# Mutating a nanobody against AnsR

The target is AnsR, a putative helix-turn-helix transcriptional regulator from Brochothrix, or possibly one domain of it. Every structure and outcome here is a computer prediction, untested by experiment.

Target sequence: MEILKSLRQTTKLRQVDIANALGIARTTYAMYETGQRTPDKDMLMKLASFFEVSVDYLIGYESTPIEMSHLAENDLLDWYRLLPEADPADLQKLKKIWDIIKED

Starting nanobody: QVQLVESGGGLVQAGGSLRLSCAASGSISSFDGMGWYRQAPGKQREVVATSWSDGTIGYADSVKGRFTISRDNDKNTVDLQMNNLKPEDTADYYCRAFSYASYGLAESYWGQGTQVTVSS

Here is the predicted structure of the unmutated complex.
């Protein structure tokens, strides 16, 4: 996974530093970077946590989780995906409006 | 918001021992892992030891056989037992907690640090 090499270079860590943190051999981690070995699910979770990225970012996919399929069916998914990057002040306003709408 | 507080640092002679503790405001079992890092003056921060929730433990080569990371569920702490200390172990020691707070989001939390000085 070439993304792991890019993440490591950004942090300025050596392969051995990451391997030691993960409790694996340096050579095993090196094989993850080159693609000679594929991390399993548990290792992907540790890598994502260690580098502070999503698993989806590591594997190069955006997924539509089952809980988001409702948004896609109603043409709301693109709008929803903008929210995490929106101005926090705007998000607070949206939350106030939402709380009013949800009141029965 | 997670808060981490380190304790147990101090001055010790070479060959001595110290036990560092990292207390968390939430249950330590809720994190994907916890670890100890250190930074000496003028050097980059380095990983010392990691305890992952699946039971995997990692150590830096420079501390293997001398340091032991453990969890204390009664005190809700992650501890670092440091034996046979050397002047090269002198650094600020930081606790880190790894949190995969939701699918697609990953976070880390850091403590403020505790100073360890090993005199020759």
């Amino acid at each position: 996974m070439e993304i792991l090499k890019s993440l490591r270079q950004t942090t300025k860590l050596r392969q051995v530093d990451i391997a030691n943190a993960l409790g694996i051999a340096r050579t095993t981690y090196a094989m993850y970077e080159t693609g000679q070995r594929t991390p399993d699910k548990d290792m992907l979770m540790k890598l994502a946590s260690f580098f502070e990225v999503s698993v989806d970012y590591l594997i190069g996919y955006e997924s539509t989780p089952i809980e988001m399929s409702h948004l896609a069916e109603n043409d709301l998914l693109d709008w929803y995906r903008l929210l995490p990057e929106a101005d926090p002040a705007d998000l607070q306003k949206l939350k106030k409006i939402w709380d009013i709408i949800k009141e029965d | 918001q997670v808060q981490l507080v380190e304790s147990g640092g101090g001055l010790v002679q070479a060959g001595g021992s110290l036990r560092l503790s990292c207390a968390a405001s939430g249950s330590i079992s809720s994190f994907d892992g916890m670890g100890w890092y250190r930074q000496a003056p003028g050097k980059q921060r380095e990983v010392v030891a990691t305890s992952w929730s699946d039971g995997t433990i990692g150590y830096a080569d420079s501390v293997k056989g001398r340091f032991t990371i453990s969890r204390d569920n009664d005190k809700n702490t992650v501890d670092l037992q440091m034996n046979n200390l050397k002047p090269e172990d002198t650094a600020d020691y930081y606790c880190r907690a790894f949190s995969y707070a939701s699918y697609g989001l990953a976070e880390s939390y850091w403590g403020q640090g505790t100073q360890v000085t090993v005199s020759s």

Numbering runs sequentially along each chain, without an antibody scheme.

The starting design sits against the target's helices and neighboring loops. In the binder's CDR2, T50 and W52 hydrogen-bond to the backbone of target A21, while D54 forms a salt bridge with target K46. CDR1 reaches target S49 through D32. CDR3 lays F98 against target S49 and F50, and Y100 against target M45, A48 and V55.

Each design mutates the best design so far and is compared with it.

## G to K at position 58

G58, in CDR2, grazes target N20 and G23. What does lysine here do to binding?

Result: It greatly weakens predicted binding. No reliable pose emerges, perhaps because a long, charged side chain cannot fit where glycine sat.

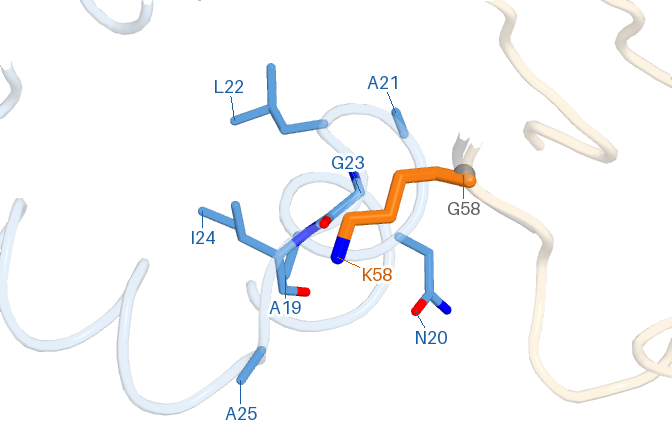
G58K overlaid on the earlier pose near target N20 and G23, with the old side chain gray, the new one orange and target residues blue. Here and below, any dashes link polar atoms that lie close in one sampled model; the description keeps to bonds found in a majority of the models.

## A to G at position 106, E to I at position 107

In CDR3, A106 rests on target E52, while E107 has no lasting contact. Does this pair improve or worsen binding?

Result: It improves predicted binding, and both mutations are kept. G106 makes a backbone-to-backbone hydrogen bond with target V53, which binder L105 now also touches, and I107 meets target S69. Glycine's flexibility or isoleucine's nonpolar surface could be responsible.

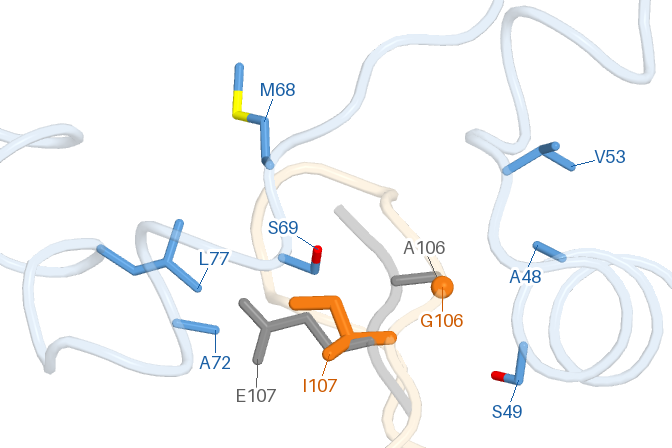
A106G and E107I near target V53 and S69, with the old binder overlaid on the new pose.

## L to T at position 105

L105, in CDR3, lies against target V53, S54 and M68. Does threonine tend to improve or spoil binding?

Result: It tends to improve it in the prediction, and T105 is carried forward. The smaller, more polar residue retains only the M68 contact, so the contacts do not explain the gain.

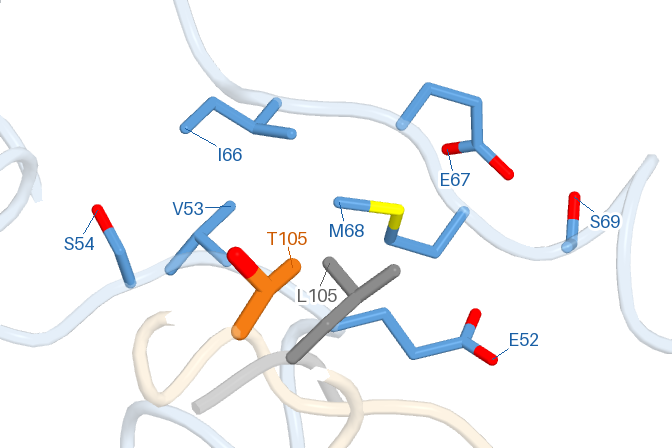
L105T near target V53, S54 and M68.

## Y to N at position 100

Y100, in CDR3, now touches target M45 and S49 and hydrogen-bonds to the M45 backbone. What happens to binding with asparagine here?

Result: Predicted binding stays about level, and tyrosine remains. N100 preserves the M45 contacts and hydrogen-bonds to target S49 and, through its own backbone, target R81. These bonds may offset the missing ring.

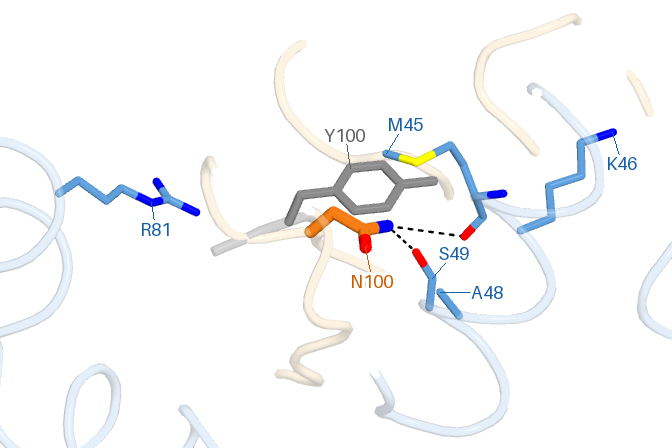
Y100N near target M45, S49 and R81.

## W to L at position 52

W52, in CDR2, hydrogen-bonds to the backbone of target A21 and presses on target L22 and K46. Would leucine compromise the binder's hold?

Result: Yes, the predicted hold is far weaker. L52 still touches L22 and K46 but loses the hydrogen bond, and binder V47, T56 and S108 lose contacts too. Leucine probably cannot fill the space as tryptophan's broad ring system does.

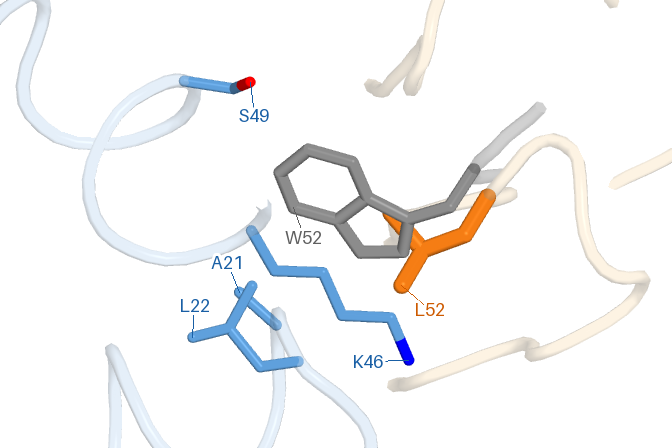
W52L near target A21, L22 and K46.

## I to E at position 107, S to T at position 108

In CDR3, I107 now leans on target M68, and S108 bonds to target E52 through both backbone and side chain. Do these mutations help or hurt?

Result: They hurt predicted binding badly. Neither new residue holds a contact, although binder R96 gains a salt bridge with target E52. Added charge or threonine's extra methyl group may unsettle this stretch.

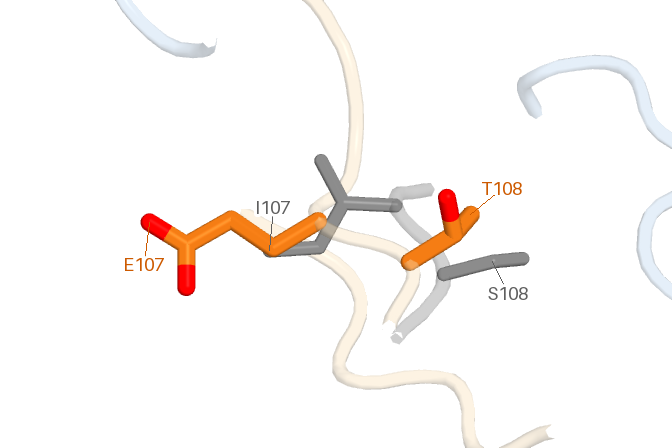
I107E and S108T, with the old binder overlaid on the new pose and no target residue close enough to draw.

## W to D at position 52, I to N at position 107

Binder W52 sits against target A21, L22 and K46, and I107 against target M68. What does this pair do to binding?

Result: It sharply weakens predicted binding, leaving no dependable pose. Both mutations trade hydrophobic bulk for polar groups, and since leucine alone fares so poorly at 52, losing tryptophan may be enough.

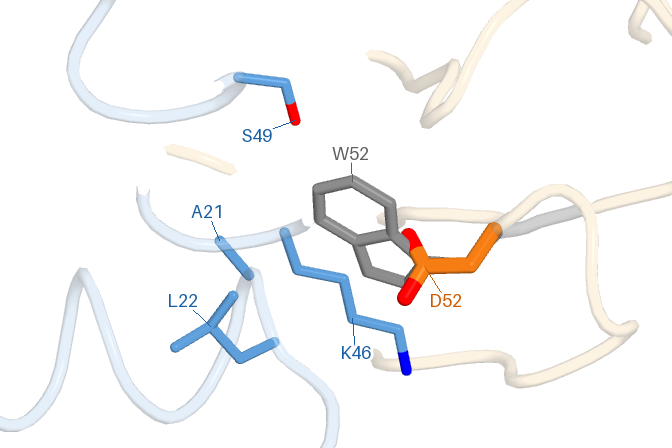
W52D overlaid on the earlier pose near target A21, L22 and K46.

## D to L at position 32

D32, in CDR1, hydrogen-bonds to target S49. Does leucine improve or worsen binding?

Result: It improves predicted binding, and L32 joins the best design so far. It settles against target M45, whose hydrophobic side chain plausibly suits leucine better than a charged neighbor. The gain comes despite binder T50 no longer packing against target A21 and T56 losing its bond to target K46.

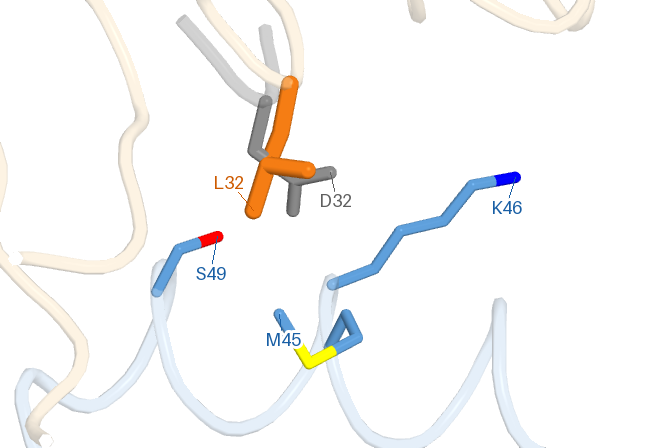
D32L near target M45, K46 and S49.

## T to D at position 50, Y to F at position 100

T50, in CDR2, hydrogen-bonds to the backbone of target A21. Y100 now nestles among target M45, A48, S54 and V55, bonding to the V55 backbone. Does this pair tend to improve or spoil binding?

Result: It spoils predicted binding severely. The pose moves, and neither new residue keeps a stable contact. Each mutation removes a hydroxyl able to donate a hydrogen bond, so either could be responsible.

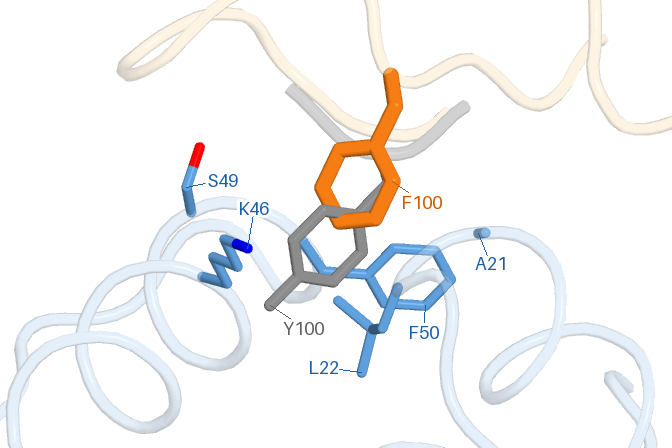
The Y100F design, with the old binder overlaid on the new pose and target A21, L22, K46, S49 and F50 drawn.

## G to A at position 58, I to E at position 107

Binder G58 brushes target N20, A21 and G23, while I107 now only skims target S49 and E52. What happens to binding with both mutated?

Result: Predicted binding deteriorates. Both contacts stay faint, while binder Y100 and T105 lose their grip on target S54, and T56 leaves target G23. Crowding at 58 or repulsion between E107 and target E52 might contribute.

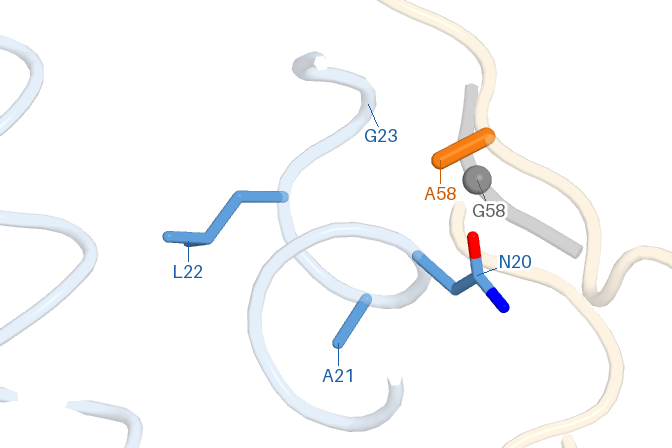
G58A near target N20, A21, L22 and G23.

## R to L at position 96

R96, in CDR3, hydrogen-bonds to the backbone of target F50. Would leucine compromise the hold?

Result: Yes, the modelled hold loosens. L96 has no lasting contact, probably because it lacks arginine's reach and hydrogen-bond donors.

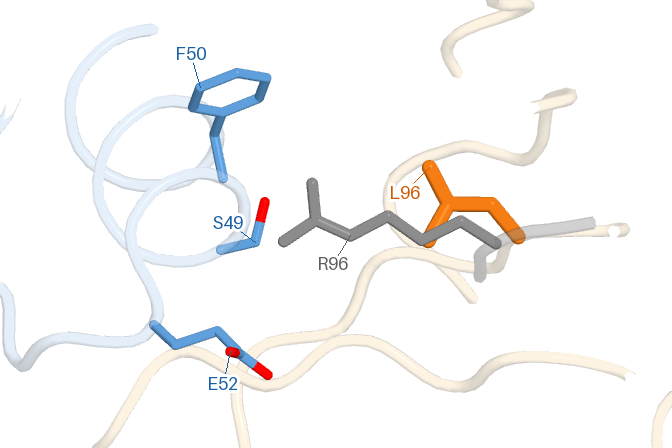
R96L near target S49, F50 and E52.

## Y to S at position 103, G to R at position 106

In CDR3, Y103 has no regular partner, while G106 pairs its backbone with that of target V53. Do these mutations help or hurt?

Result: They hurt predicted binding. The binder shifts, neither new residue engages the target, and Y100 loses target A48, S54 and V55. Arginine may obstruct the close backbone approach, though Y103 could also support the loop's shape.

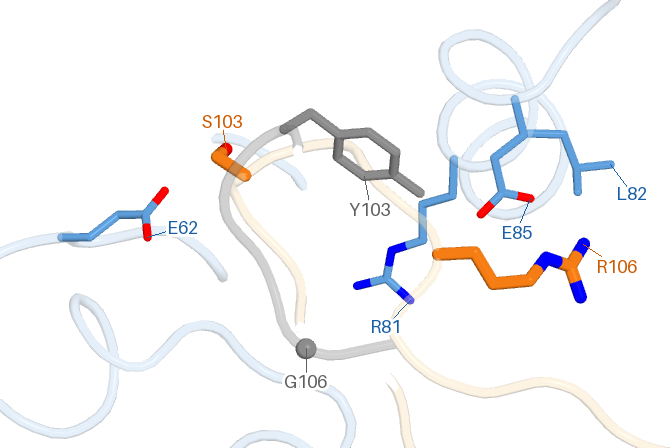
Y103S and G106R, with the old binder overlaid on the new pose and target E62, R81, L82 and E85 drawn.

## T to D at position 50

Binder T50 hydrogen-bonds to the backbone of target A21. What does aspartate alone do to binding?

Result: It greatly weakens predicted binding. D50 touches A21 without the bond, and binder Y100 loses target A48, S54 and V55. A carboxylate is probably a poor partner for a backbone carbonyl. This mutation could by itself account for the earlier loss with Y100F.

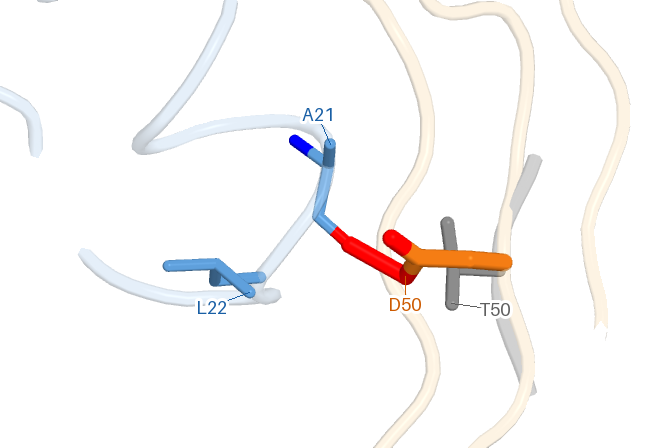
T50D near target A21 and L22.

## I to V at position 57, Y to D at position 100

I57, in CDR2, lightly touches target G23, while Y100 covers target M45, A48, S54 and V55. Does this pair improve or worsen binding?

Result: It worsens predicted binding. V57 sits much as isoleucine did, but D100 merely grazes M45. A charge on this largely nonpolar patch is the likelier cause, although the mutations are not tested separately.

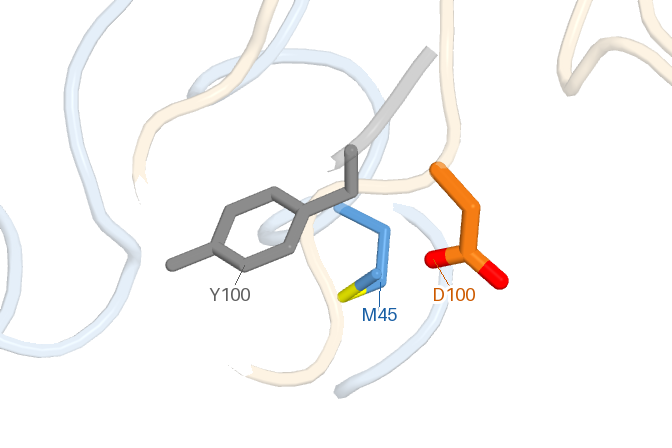
Y100D near target M45, with the old binder overlaid on the new pose.

## F to L at position 98, G to R at position 106

In CDR3, F98 rests on target S49 and F50, and G106 bonds to the backbone of target V53. Does this pair tend to improve or spoil binding?

Result: It spoils predicted binding badly. The pose shifts, L98 keeps only S49, and R106 loses contact. The drop exceeds that of the other R106 design, hinting that the ring at 98 matters too.

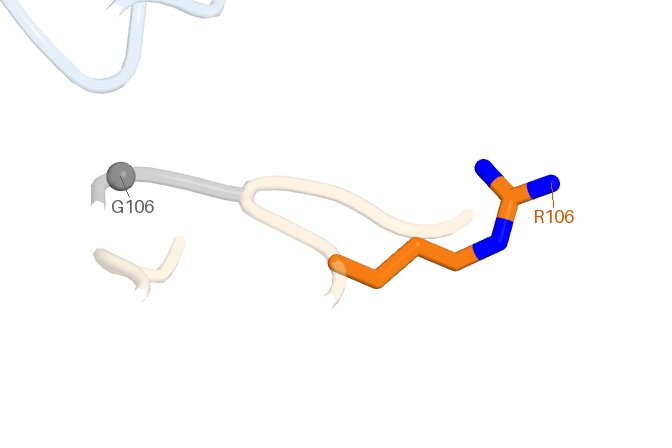
G106R, with the old binder overlaid on the new pose and no target residue close enough to draw.

## Y to F at position 59

Y59, in CDR2, makes a backbone-to-backbone hydrogen bond with target N20. What happens to binding with phenylalanine here?

Result: Predicted binding stays about level, and tyrosine is retained. F59 makes the same bond, which needs no side-chain hydroxyl.

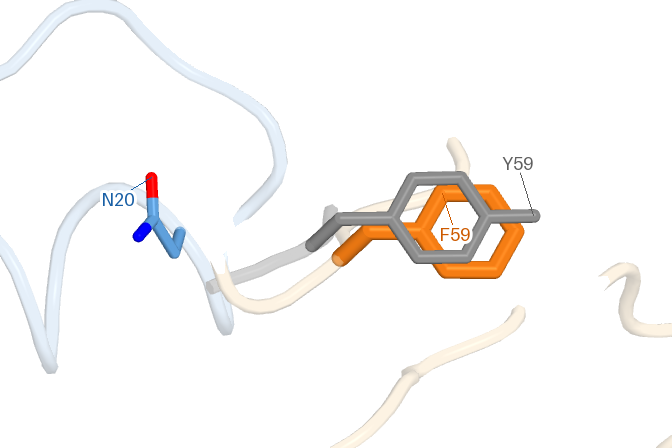
Y59F beside target N20.

## G to A at position 104

G104, in CDR3, just brushes target S54. Would alanine compromise the hold?

Result: Yes, the predicted hold weakens. A104 gains contact with target M68, but binder Y100 loses target A48, S54 and V55. The added methyl group may reshape the loop.

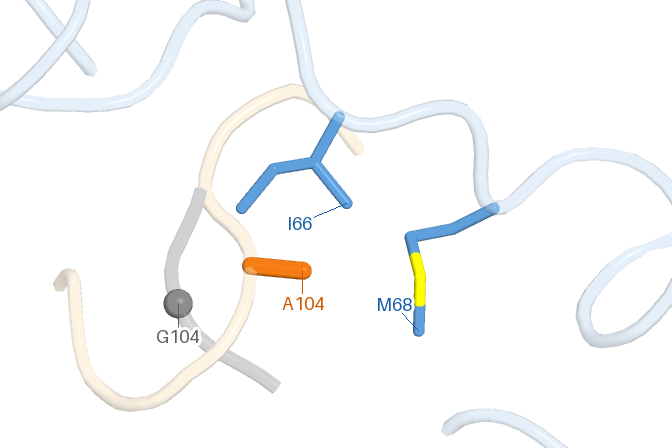
G104A near target I66 and M68.

## W to Y at position 52

Binder W52 bonds to the backbone of target A21 and lies against target L22 and K46. Does tyrosine help or hurt?

Result: It hurts predicted binding greatly. Y52 keeps those same contacts, so they do not explain the drop, but binder L32, T56 and Y100 lose others. Tryptophan's exact size and shape may help seat the whole interface.

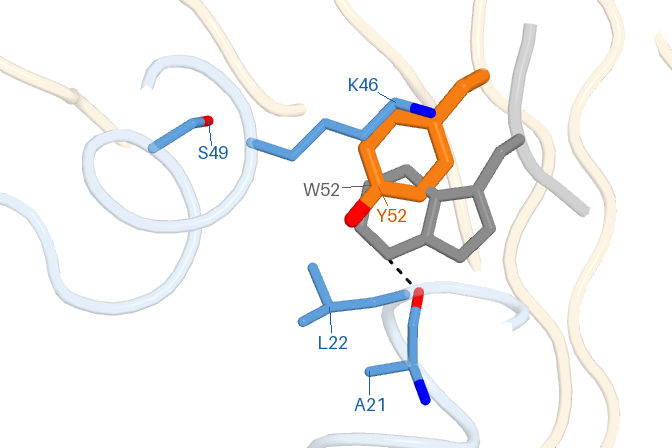
W52Y near target A21, L22 and K46.

## The best design overall

The best design carries D32L, L105T, A106G and E107I. It is predicted to bind far better than the start, with a confidently modelled interface.

Final sequence: QVQLVESGGGLVQAGGSLRLSCAASGSISSFLGMGWYRQAPGKQREVVATSWSDGTIGYADSVKGRFTISRDNDKNTVDLQMNNLKPEDTADYYCRAFSYASYGTGISYWGQGTQVTVSS

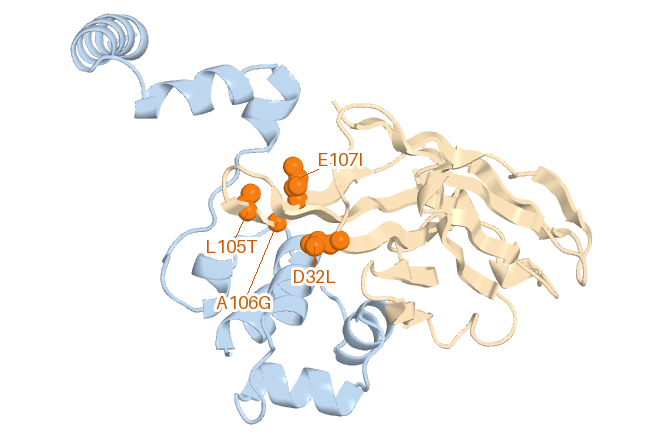
The final complex, with the target pale blue, the binder pale orange and side chains that differ from the start as orange spheres.

## What this target wants

The predictions favor tryptophan at binder position 52 and threonine at 50, both bonding to the backbone of target A21, with D54 paired to target K46. They also favor leucine at 32 against target M45 and arginine at 96 reaching the backbone of target F50. Beside these, F98 and Y100 supply aromatic packing, though asparagine at 100 scores a similar prediction in an earlier background.

Along the target's loop from E52 to S54, the models prefer small binder residues: glycine at 104 and threonine at 105. G106, I107 and S108 are worth keeping, though they are only varied alongside other mutations. Position 59 accepts tyrosine or phenylalanine.

The predictions argue most clearly against replacing W52, putting aspartate at 50 or putting lysine at 58. Paired mutations also cast doubt on aspartate at 100, arginine at 106 and glutamate at 107.